# Side-chain changes in a minibinder against an AIG2-like protein

The target is a bacterial gamma-glutamylcyclotransferase AIG2-like domain-containing protein.

Target sequence: MADPPLDGLDDVLHLVAAANAARRAGAHDDEAERRLELRFGTSRTLAVYGTLAPGRSNHHVVAPLGGTWTHGVVEGDLFPVGWGAIQGYPAFLPRSGGPDVAVHVLTSPRLPHAWPELDRFEGAEYRRLLIPVYEPDTASARRLSTVANLYAAADAAPETP

Starting binder sequence: MQKFSEFSEQERKAIMKIFLMTFKRIMEQFKDDAEMRKVLYGEFAEQLGEMVPSLAEEIEELRELAEKGDLEGFEKLMIKLAEKLAS

Modelled complex:
């Protein structure tokens, strides 16, 4: 089970940024997505911080996918919305170097067929982006665990008056 | 946790879109339960007031509408405010 590394965390972050720039534009960076898929199995990996997580109100949406659940940390700002964080729809805004946000990570071979339904369930206010997932407690030595899909607050396009 | 005012304009708009979506889902989920809507609408008004202190007068109007049971008036004003902040 020895995996050849990408050339380092900076290379992974560059690929993630490229893939996400395309996704934000409604496009797909085939090469960045392919390289991340080969290394991390991104198409079968989902990080959740909200209502899809085990024990949360909408977990039933992903539970039929089976697979394995692990823990990780993503970087960004988590803003609670609505009544109580347990039942609300939190907004996550990715930001490299931002605060740690705990996630549950699902790895499942059934995810590739589920993305369209998950995208419809989450709605237009969220966008599915790729994100580095770190091992917990990485303040002194940041260690990449994987790269996952995650539903983040969708960017608003600037209004042109 | 970062305060709402400390996010960029683009980030604040994205958060406000989720706020508006969440409010609209509550309207639909509890369309036949006015008592639950009164309770939850109060919590939305309090959250908006914490996020945007400059709306204090509008938040007081929201509170008065909820207390009177004028939930349609509440919904109209809340959507107007959230749409303005999200646009």
């Amino acid at each position: 089970m020895a995996d050849p590394p990408l050339d380092g965390l900076d290379d992974v972050l560059h690929l993630v940024a490229a893939a996400n720039a395309a996704r934000r534009a409604g496009a797909h960076d085939d090469e960045a997505e392919r390289r991340l898929e080969l290394r991390f199995g991104t198409s079968r990996t989902l990080a959740v911080y909200g209502t899809l997580a085990p024990g949360r109100s909408n977990h039933h949406v992903v539970a039929p996918l089976g697979g394995t659940w692990t823990h990780g940390v993503v970087e960004g700002d988590l803003f609670p919305v609505g009544w109580g964080a347990i039942q609300g729809y939190p907004a996550f805004l990715p930001r490299s170097g931002g605060p740690d946000v705990a996630v549950h990570v699902l790895t499942s071979p059934r995810l590739p067929h589920a993305w369209p339904e998950l995208d419809r369930f989450e709605g237009a206010e969220y966008r599915r982006l790729l994100i580095p997932v770190y091992e917990p407690d990485t303040a002194s030595a940041r260690r990449l665990s994987t790269v996952a899909n995650l539903y983040a607050a969708a960017d608003a396009a600037p209004e042109t008056p | 946790m970062q305060k709402f005012s400390e996010f960029s304009e683009q980030e604040r708009k994205a958060i406000m879109k989720i706020f508006l979506m969440t409010f609209k889902r509550i309207m639909e989920q509890f369309k036949d339960d006015a008592e639950m809507r009164k309770v939850l609408y109060g919590e939305f008004a309090e959250q908006l007031g914490e996020m945007v202190p400059s709306l204090a007068e509008e938040i007081e109007e929201l509170r008065e509408l909820a207390e009177k049971g004028d939930l349609e008036g509440f919904e109209k004003l809340m959507i107007k405010l959230a749409e303005k902040l999200a646009s």

Nothing here is measured in an experiment: the structures and the effects on binding are all computational predictions.

## Trial 1: Leu40

The starting binder, our first working design, receives phenylalanine in place of Leu40, a helix 2 residue that only grazes the target's Trp83. With this mutation, predicted binding comes out about equal, so leucine stays.

The new ring rests against target Ile86, while binder Gln10 loses its packing against target Ala156. The extra bulk appears to rearrange contacts without a net benefit.

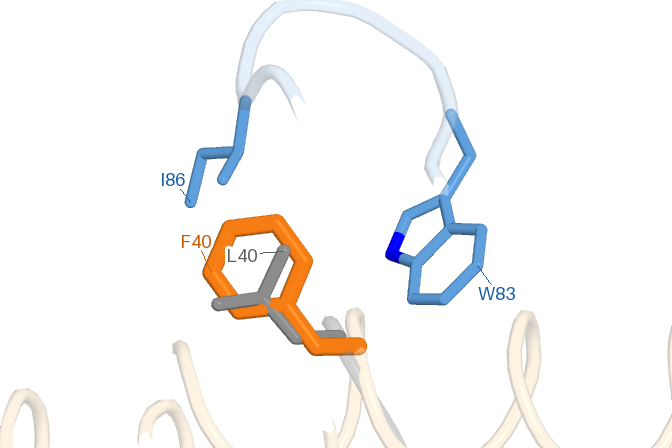
Phenylalanine in place of binder Leu40, with the old side chain in gray, the new one in orange, and target Trp83 and Ile86 in blue. Here and below, any dashes link polar atoms that lie close in one sampled model; the description keeps to bonds found in a majority of the models.

## Trial 2: Ile26

Tyrosine goes in place of Ile26, which sits on binder helix 1 against target Trp83. The mutation improves predicted binding and joins the working design.

Tyr26 forms a hydrogen bond to the backbone of target Gln87. Tyrosine offers a largely nonpolar ring tipped with a hydroxyl, which probably lets it engage a polar part of this target loop that isoleucine cannot use.

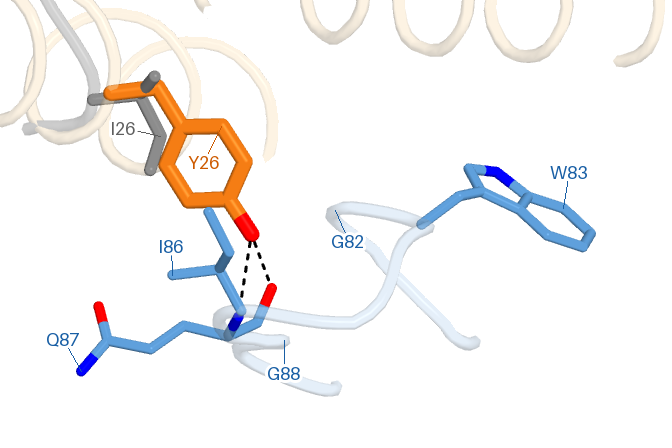
Tyrosine in place of binder Ile26, shown with target Trp83, Ile86 and Gln87.

## Trial 3: Arg25, Gln47 and Glu50

This trial puts lysine in place of Arg25 and valine in place of both Gln47 and Glu50. Binder Arg25 lies against target Tyr89. On helix 2, Gln47 hydrogen-bonds to the target backbone at Pro80 and Gly82, while Glu50 has no lasting contact. Per the model, the combination probably lowers affinity sharply, and it is dropped.

The variant cannot be placed reliably on the target. Valine's inability to make the glutamine's hydrogen bonds is a plausible cause, but the mutations are not tested separately.

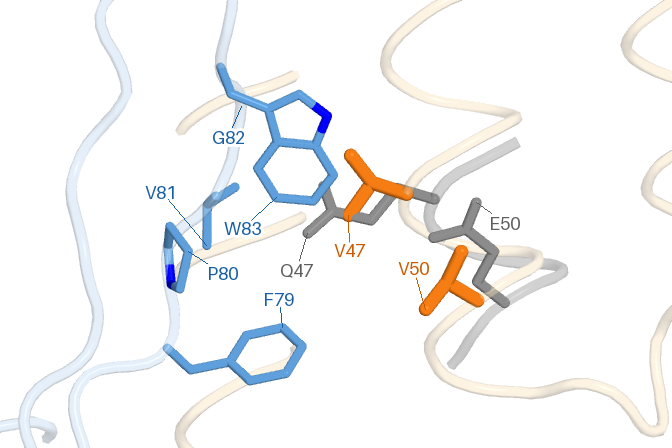
Valines in place of binder Gln47 and Glu50, shown with the target stretch from Phe79 to Trp83.

## Trial 4: Arg25

Tyrosine goes in place of Arg25, the helix 1 residue that leans on target Tyr89. With tyrosine there, the prediction is that the binder plausibly binds worse, so arginine stays.

Tyr25 hardly reaches target Tyr89, although binder Gln47 gains a contact with target Val81. A rigid ring may be less able than arginine's flexible chain to settle against the target's tyrosine.

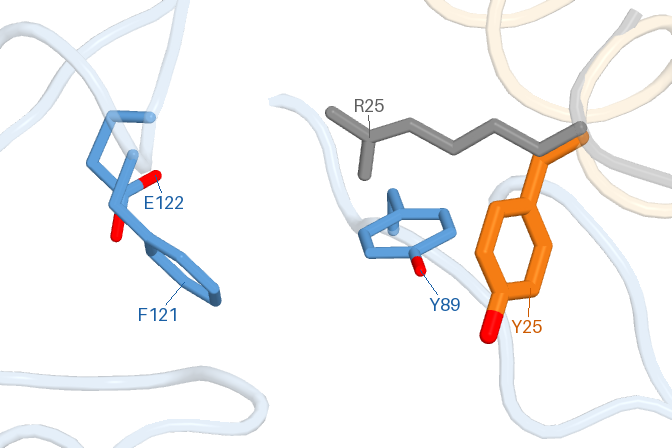
Tyrosine in place of binder Arg25, shown with target Tyr89, Phe121 and Glu122.

## Trial 5: Gln29

Next comes glutamate in place of Gln29, a helix 1 residue that just brushes target Ile86. I'd call this mutation neutral for predicted binding, and the working design is unchanged.

Glu29 makes no consistent contact, and binder Phe44 loses touch with target Gly82. Position 29 seems peripheral enough to tolerate a negative charge without profiting from it.

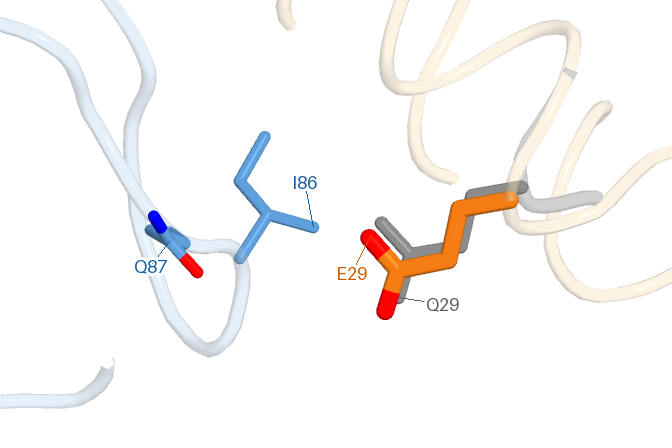
Glutamate in place of binder Gln29, shown with target Ile86 and Gln87.

## Trial 6: Phe4, Phe7 and Gln47

The binder takes valine in place of Phe4, isoleucine in place of Phe7 and leucine in place of Gln47. Both phenylalanines lie in its opening loop and touch target Phe79, and Phe7 also meets target Asp77 and Leu93. Gln47 bonds to the target backbone at Pro80 and Gly82. The change seems to hurt predicted binding badly and is set aside.

No dependable bound structure emerges. Smaller side chains may cover target Phe79 poorly, and leucine has no amide for hydrogen bonding. Either loss could contribute.

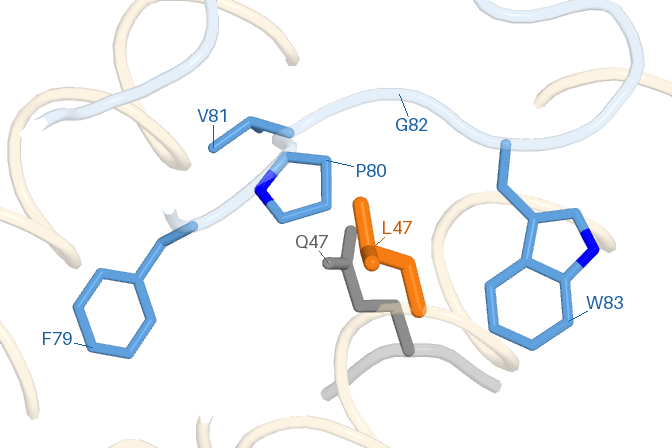
Leucine in place of binder Gln47, shown with target Pro80, Val81 and Gly82.

## Trial 7: Ile15, Ile18 and Gln47

Glutamate goes in place of Ile15, valine in place of Ile18 and phenylalanine in place of Gln47. On helix 1, Ile15 touches target Phe79 and Leu93, and Ile18 nestles among target Val81, Tyr89, Ala91, Tyr126 and Ala153. Binder Gln47 bonds to the backbone of target Pro80 and Gly82. With these mutations, computed binding comes out far weaker than for the working design, so none is kept.

The model finds no convincing way to dock this variant. A charge in a nonpolar patch, a less well filled pocket and lost hydrogen bonds are all possible causes.

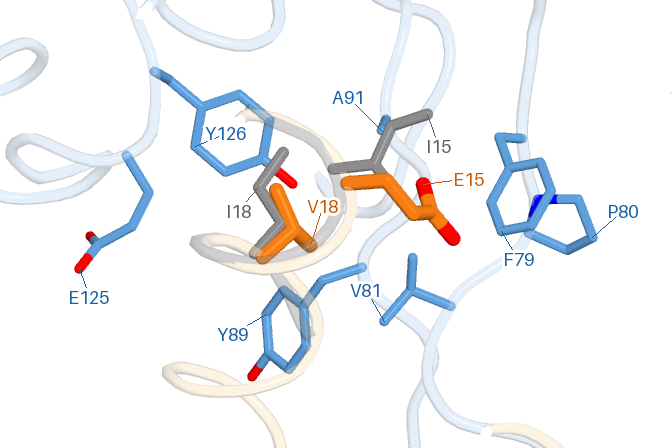
Valine in place of binder Ile18 and glutamate in place of Ile15, overlaid on the earlier design's pose with target Phe79, Val81, Tyr89 and Tyr126.

## Trial 8: Gln10

Phenylalanine goes in place of Gln10 on helix 1. The glutamine touches target Asp155 and Ala156 and hydrogen-bonds to the latter's backbone. The mutation greatly weakens predicted binding, and glutamine stays.

Phe10 lies against target Ala157 and Pro158 instead, with no hydrogen bond. Elsewhere, binder Ile18 gains contact with target Glu125, and binder Phe44 parts from target Gly82. This stretch of target loop probably needs a partner for its backbone more than a hydrophobic cover.

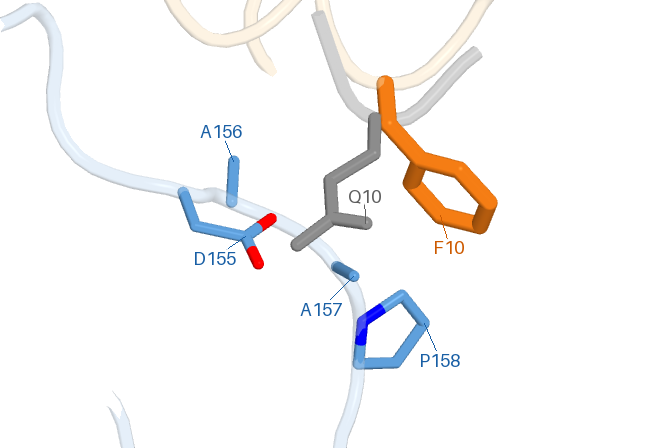
Phenylalanine in place of binder Gln10, shown with target Asp155, Ala156, Ala157 and Pro158.

## Trial 9: Ala14, Ile18 and Glu43

This variant has valine in place of both Ala14 and Ile18, and isoleucine in place of Glu43. On helix 1, Ala14 meets target Ala153, part of the pocket around binder Ile18. On helix 2, Glu43 skims target Trp83. Per the model, the set probably causes a large drop in affinity, and it is not adopted.

There is no trustworthy pose to inspect. Valine might crowd position 14 while underfilling position 18, and beta-branched residues suit helices less well than alanine or glutamate do.

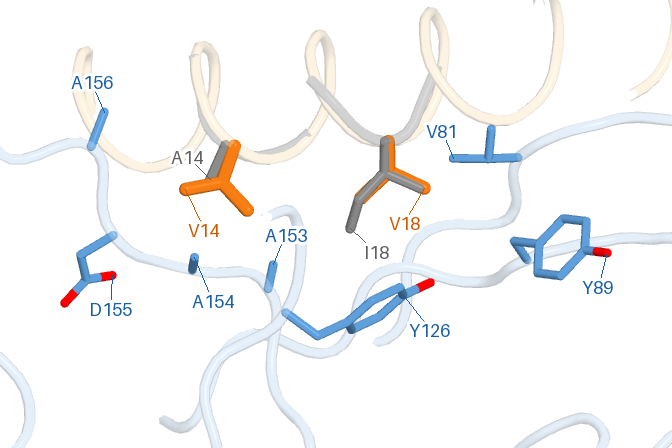
Valines in place of binder Ala14 and Ile18, overlaid on the earlier design's pose with target Val81, Tyr89, Tyr126 and Ala153.

## Trial 10: Arg25

Methionine goes in place of Arg25, the binder's neighbor of target Tyr89. With methionine there, the modelled binder plausibly holds the target less well, and arginine remains.

Met25 still rests on target Tyr89. Binder Leu40 gains contact with target Ala85, and binder Glu43 and Phe44 with target Ile86, though Phe44 leaves target Gly82. Since both methionine and tyrosine fall short, arginine's charged, hydrogen-bonding tip may supply something beyond packing.

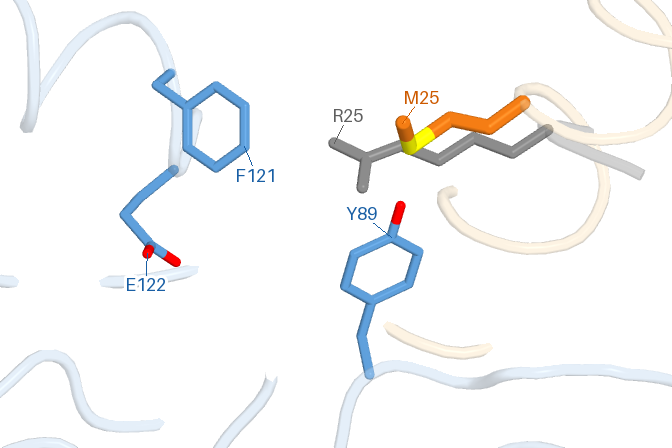
Methionine in place of binder Arg25, shown with target Tyr89, Phe121 and Glu122.

## Trial 11: Phe4

Glycine goes in place of Phe4, whose ring reaches from the binder's opening loop to target Phe79. I'd call this mutation a heavy loser for predicted binding, so phenylalanine stays.

The model no longer settles on a bound arrangement. Here the effect traces to one position: glycine removes the aromatic contact and probably loosens the loop as well.

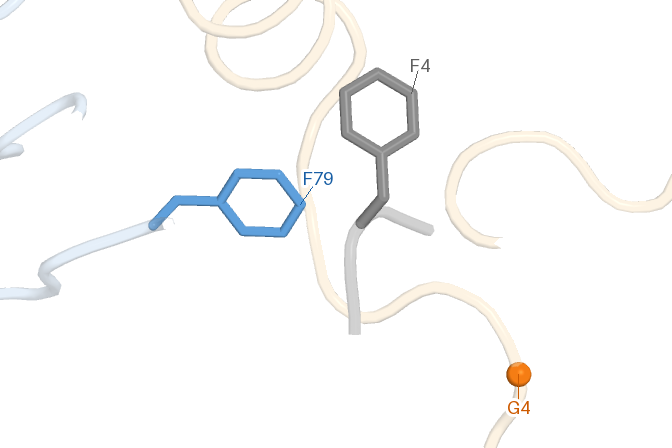
Glycine in place of binder Phe4, overlaid on the earlier design's pose with target Phe79.

## Trial 12: Arg25, Tyr26 and Glu43

The binder receives lysine in place of Arg25, glutamine in place of Tyr26 and isoleucine in place of Glu43. The old residues respectively touch target Tyr89, bond to the backbone of target Gln87 and graze target Trp83. The change seems to do severe harm to computed binding and is discarded.

The binder's placement becomes uncertain, so contacts cannot explain the result. Lysine preserves the charge at position 25, but that is not enough to sustain this combination.

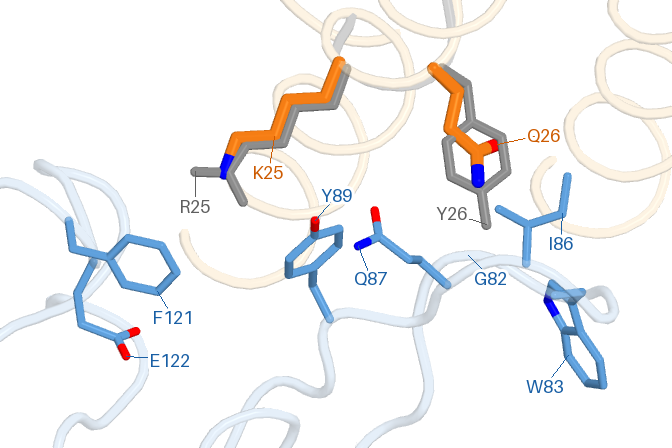
Lysine in place of binder Arg25 and glutamine in place of Tyr26, overlaid on the earlier design's pose with target Trp83, Gln87, Tyr89 and Glu122.

## Trial 13: Ile15

Phenylalanine goes in place of Ile15, which sits against target Phe79 and Leu93. With this mutation, predicted binding comes out much weaker, and the working design keeps isoleucine.

No credible complex is obtained. Both side chains are hydrophobic, so shape is the likely problem: the ring may not fit the space that isoleucine occupies.

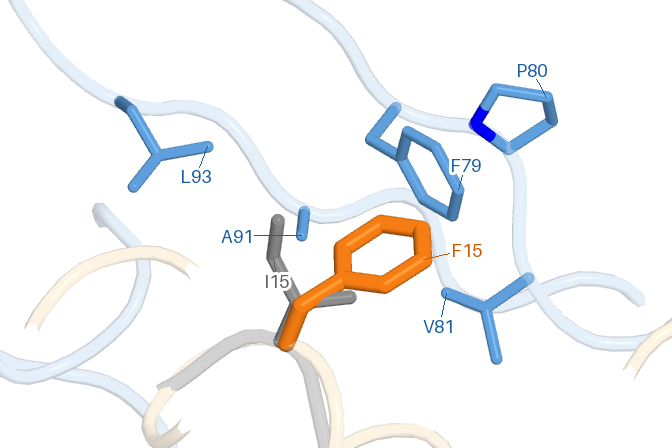
Phenylalanine in place of binder Ile15, overlaid on the earlier design's pose with target Phe79, Val81, Ala91 and Leu93.

## Trial 14: Phe7, Ala14 and Met51

Tyrosine goes in place of Phe7, tryptophan in place of Ala14 and leucine in place of Met51. Binder Phe7 touches target Asp77, Phe79 and Leu93, binder Ala14 meets target Ala153, and Met51 on helix 2 meets target Phe79. Together the mutations weaken predicted binding substantially, and none carries forward.

The bound geometry is unresolved. Tryptophan in a space held by alanine is a natural suspect, although this trial cannot single it out.

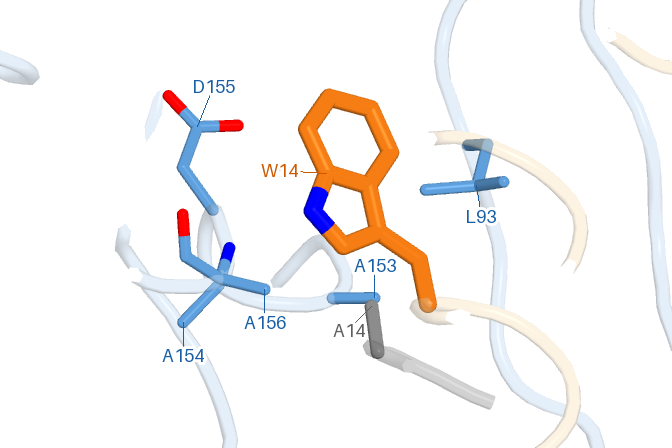
Tryptophan in place of binder Ala14, shown with target Leu93, Ala153 and Asp155.

## Trial 15: Phe4, Phe44 and Glu50

This trial places isoleucine at binder Phe4, tyrosine at Phe44 and threonine at Glu50. Phe4 contacts target Phe79, Phe44 on helix 2 contacts target Gly82, and Glu50 has no regular partner on the target. Per the model, the set probably lowers affinity a great deal, so the working design stands.

Again the model offers no reliable pose. Losing the ring at position 4 would fit the glycine result, but the added hydroxyl at position 44 could also interfere.

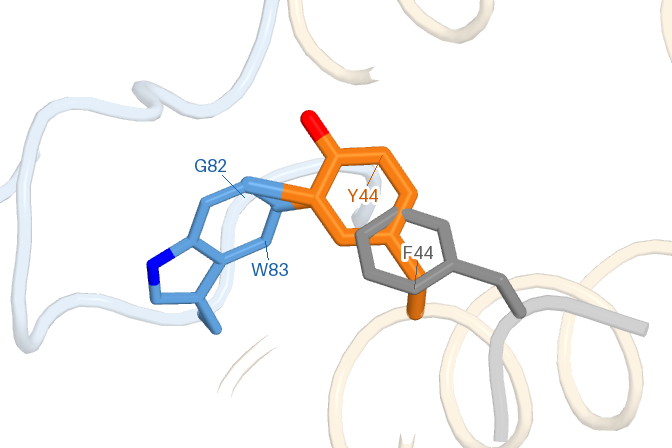
Tyrosine in place of binder Phe44, shown with target Gly82 and Trp83.

## Trial 16: Glu11

Asparagine goes in place of Glu11, a helix 1 residue touching target Leu93. With asparagine there, the prediction is that the binder plausibly binds better. Asn11 joins Tyr26 in the working design.

Asn11 keeps the contact with target Leu93 and adds a hydrogen bond to the backbone of target Ala157. Binder Arg25 now bonds to the backbone of target Glu122, while binder Leu40 and Glu43 reach target Ile86 and Gly84, respectively. The new amide's hydrogen bond probably helps. So may the removal of a negative charge, which lies near target Asp77 in the starting complex.

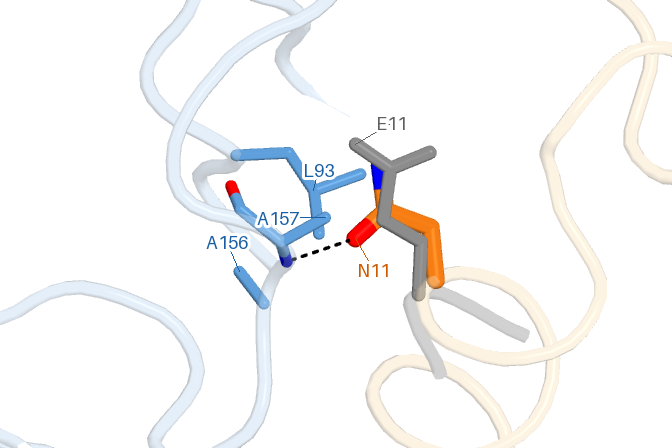
Asparagine in place of binder Glu11, shown with target Leu93, Ala156 and Ala157.

## Trial 17: Met1, Thr22 and Glu64

Serine goes in place of Met1, asparagine in place of Thr22 and lysine in place of Glu64. Met1, in the opening loop, touches target Pro80. Thr22 on helix 1 touches target Val81 and Tyr89, and Glu64 on helix 3 has no persistent target contact. I'd call the combination a winner for predicted binding, and all three mutations are kept.

Asn22 lies against target Val81 and Gly88 and hydrogen-bonds to the backbone of target Tyr89. Neither Ser1 nor Lys64 holds a target contact. Binder Arg25 trades its bond to target Glu122 for one to Tyr89, and binder Glu43 settles against target Trp83 and bonds to its backbone. Binder Ile18 and Phe19 lose contact with target Val81. The new polar contacts may explain the gain, but the credit belongs to the set.

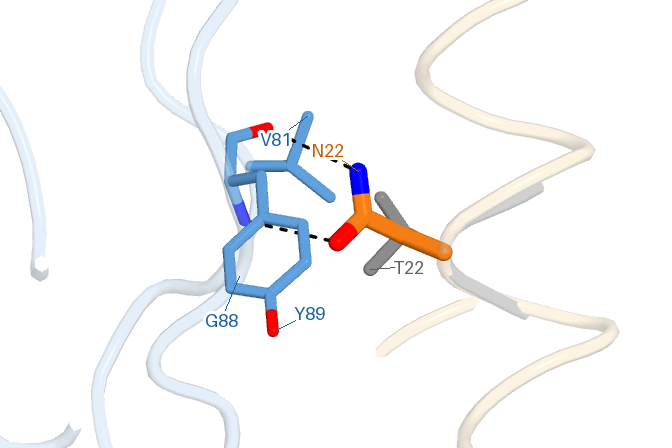
Asparagine in place of binder Thr22, shown with target Val81, Gly88 and Tyr89.

## The best design

The best design of the series carries Ser1, Asn11, Asn22, Tyr26 and Lys64. Its predicted binding is far better than the starting binder's, and its interface is modelled with confidence.

Final binder sequence: SQKFSEFSEQNRKAIMKIFLMNFKRYMEQFKDDAEMRKVLYGEFAEQLGEMVPSLAEEIEELRKLAEKGDLEGFEKLMIKLAEKLAS

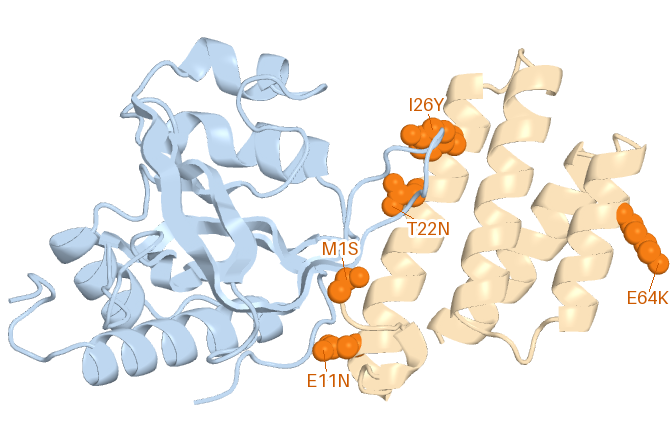
The whole final complex, with the target in pale blue, the binder in pale orange and side chains that differ from the start as orange spheres.

## What this target wants from a binder

The predictions favor a closely fitted hydrophobic center. Binder Phe4, Phe7, Ile15 and Met51 gather around target Phe79, while binder Ile18 and Met21 cover the patch around target Tyr126. Single mutations support keeping phenylalanine at position 4 and the compact isoleucine at 15. The case for Phe7, Ile18 and a small residue at 14 rests on contacts and combined mutations, so it is less certain.

Around that center, they favor side chains that hydrogen-bond to the backbone of the target's loops. In the final model, binder Gln10 and Asn11 engage target Asp155 and Ala157, and binder Asn22 and Tyr26 engage target Tyr89 and Gln87. Binder Glu43 and Gln47 bond along the target loop from Pro80 to Ile86. The evidence is most direct at positions 10, 11 and 26. Arginine is preferred at position 25, beside target Tyr89, and binder Lys17 forms a salt bridge with target Asp155 that no trial tests.

The predictions argue against stripping the side chain from position 4, putting phenylalanine at 10 or 15, or exchanging Arg25 for methionine or tyrosine. Every combination that makes Gln47 hydrophobic also fares very poorly, though other mutations accompany it each time. A ring at position 40 or a negative charge at 29 brings no clear predicted gain.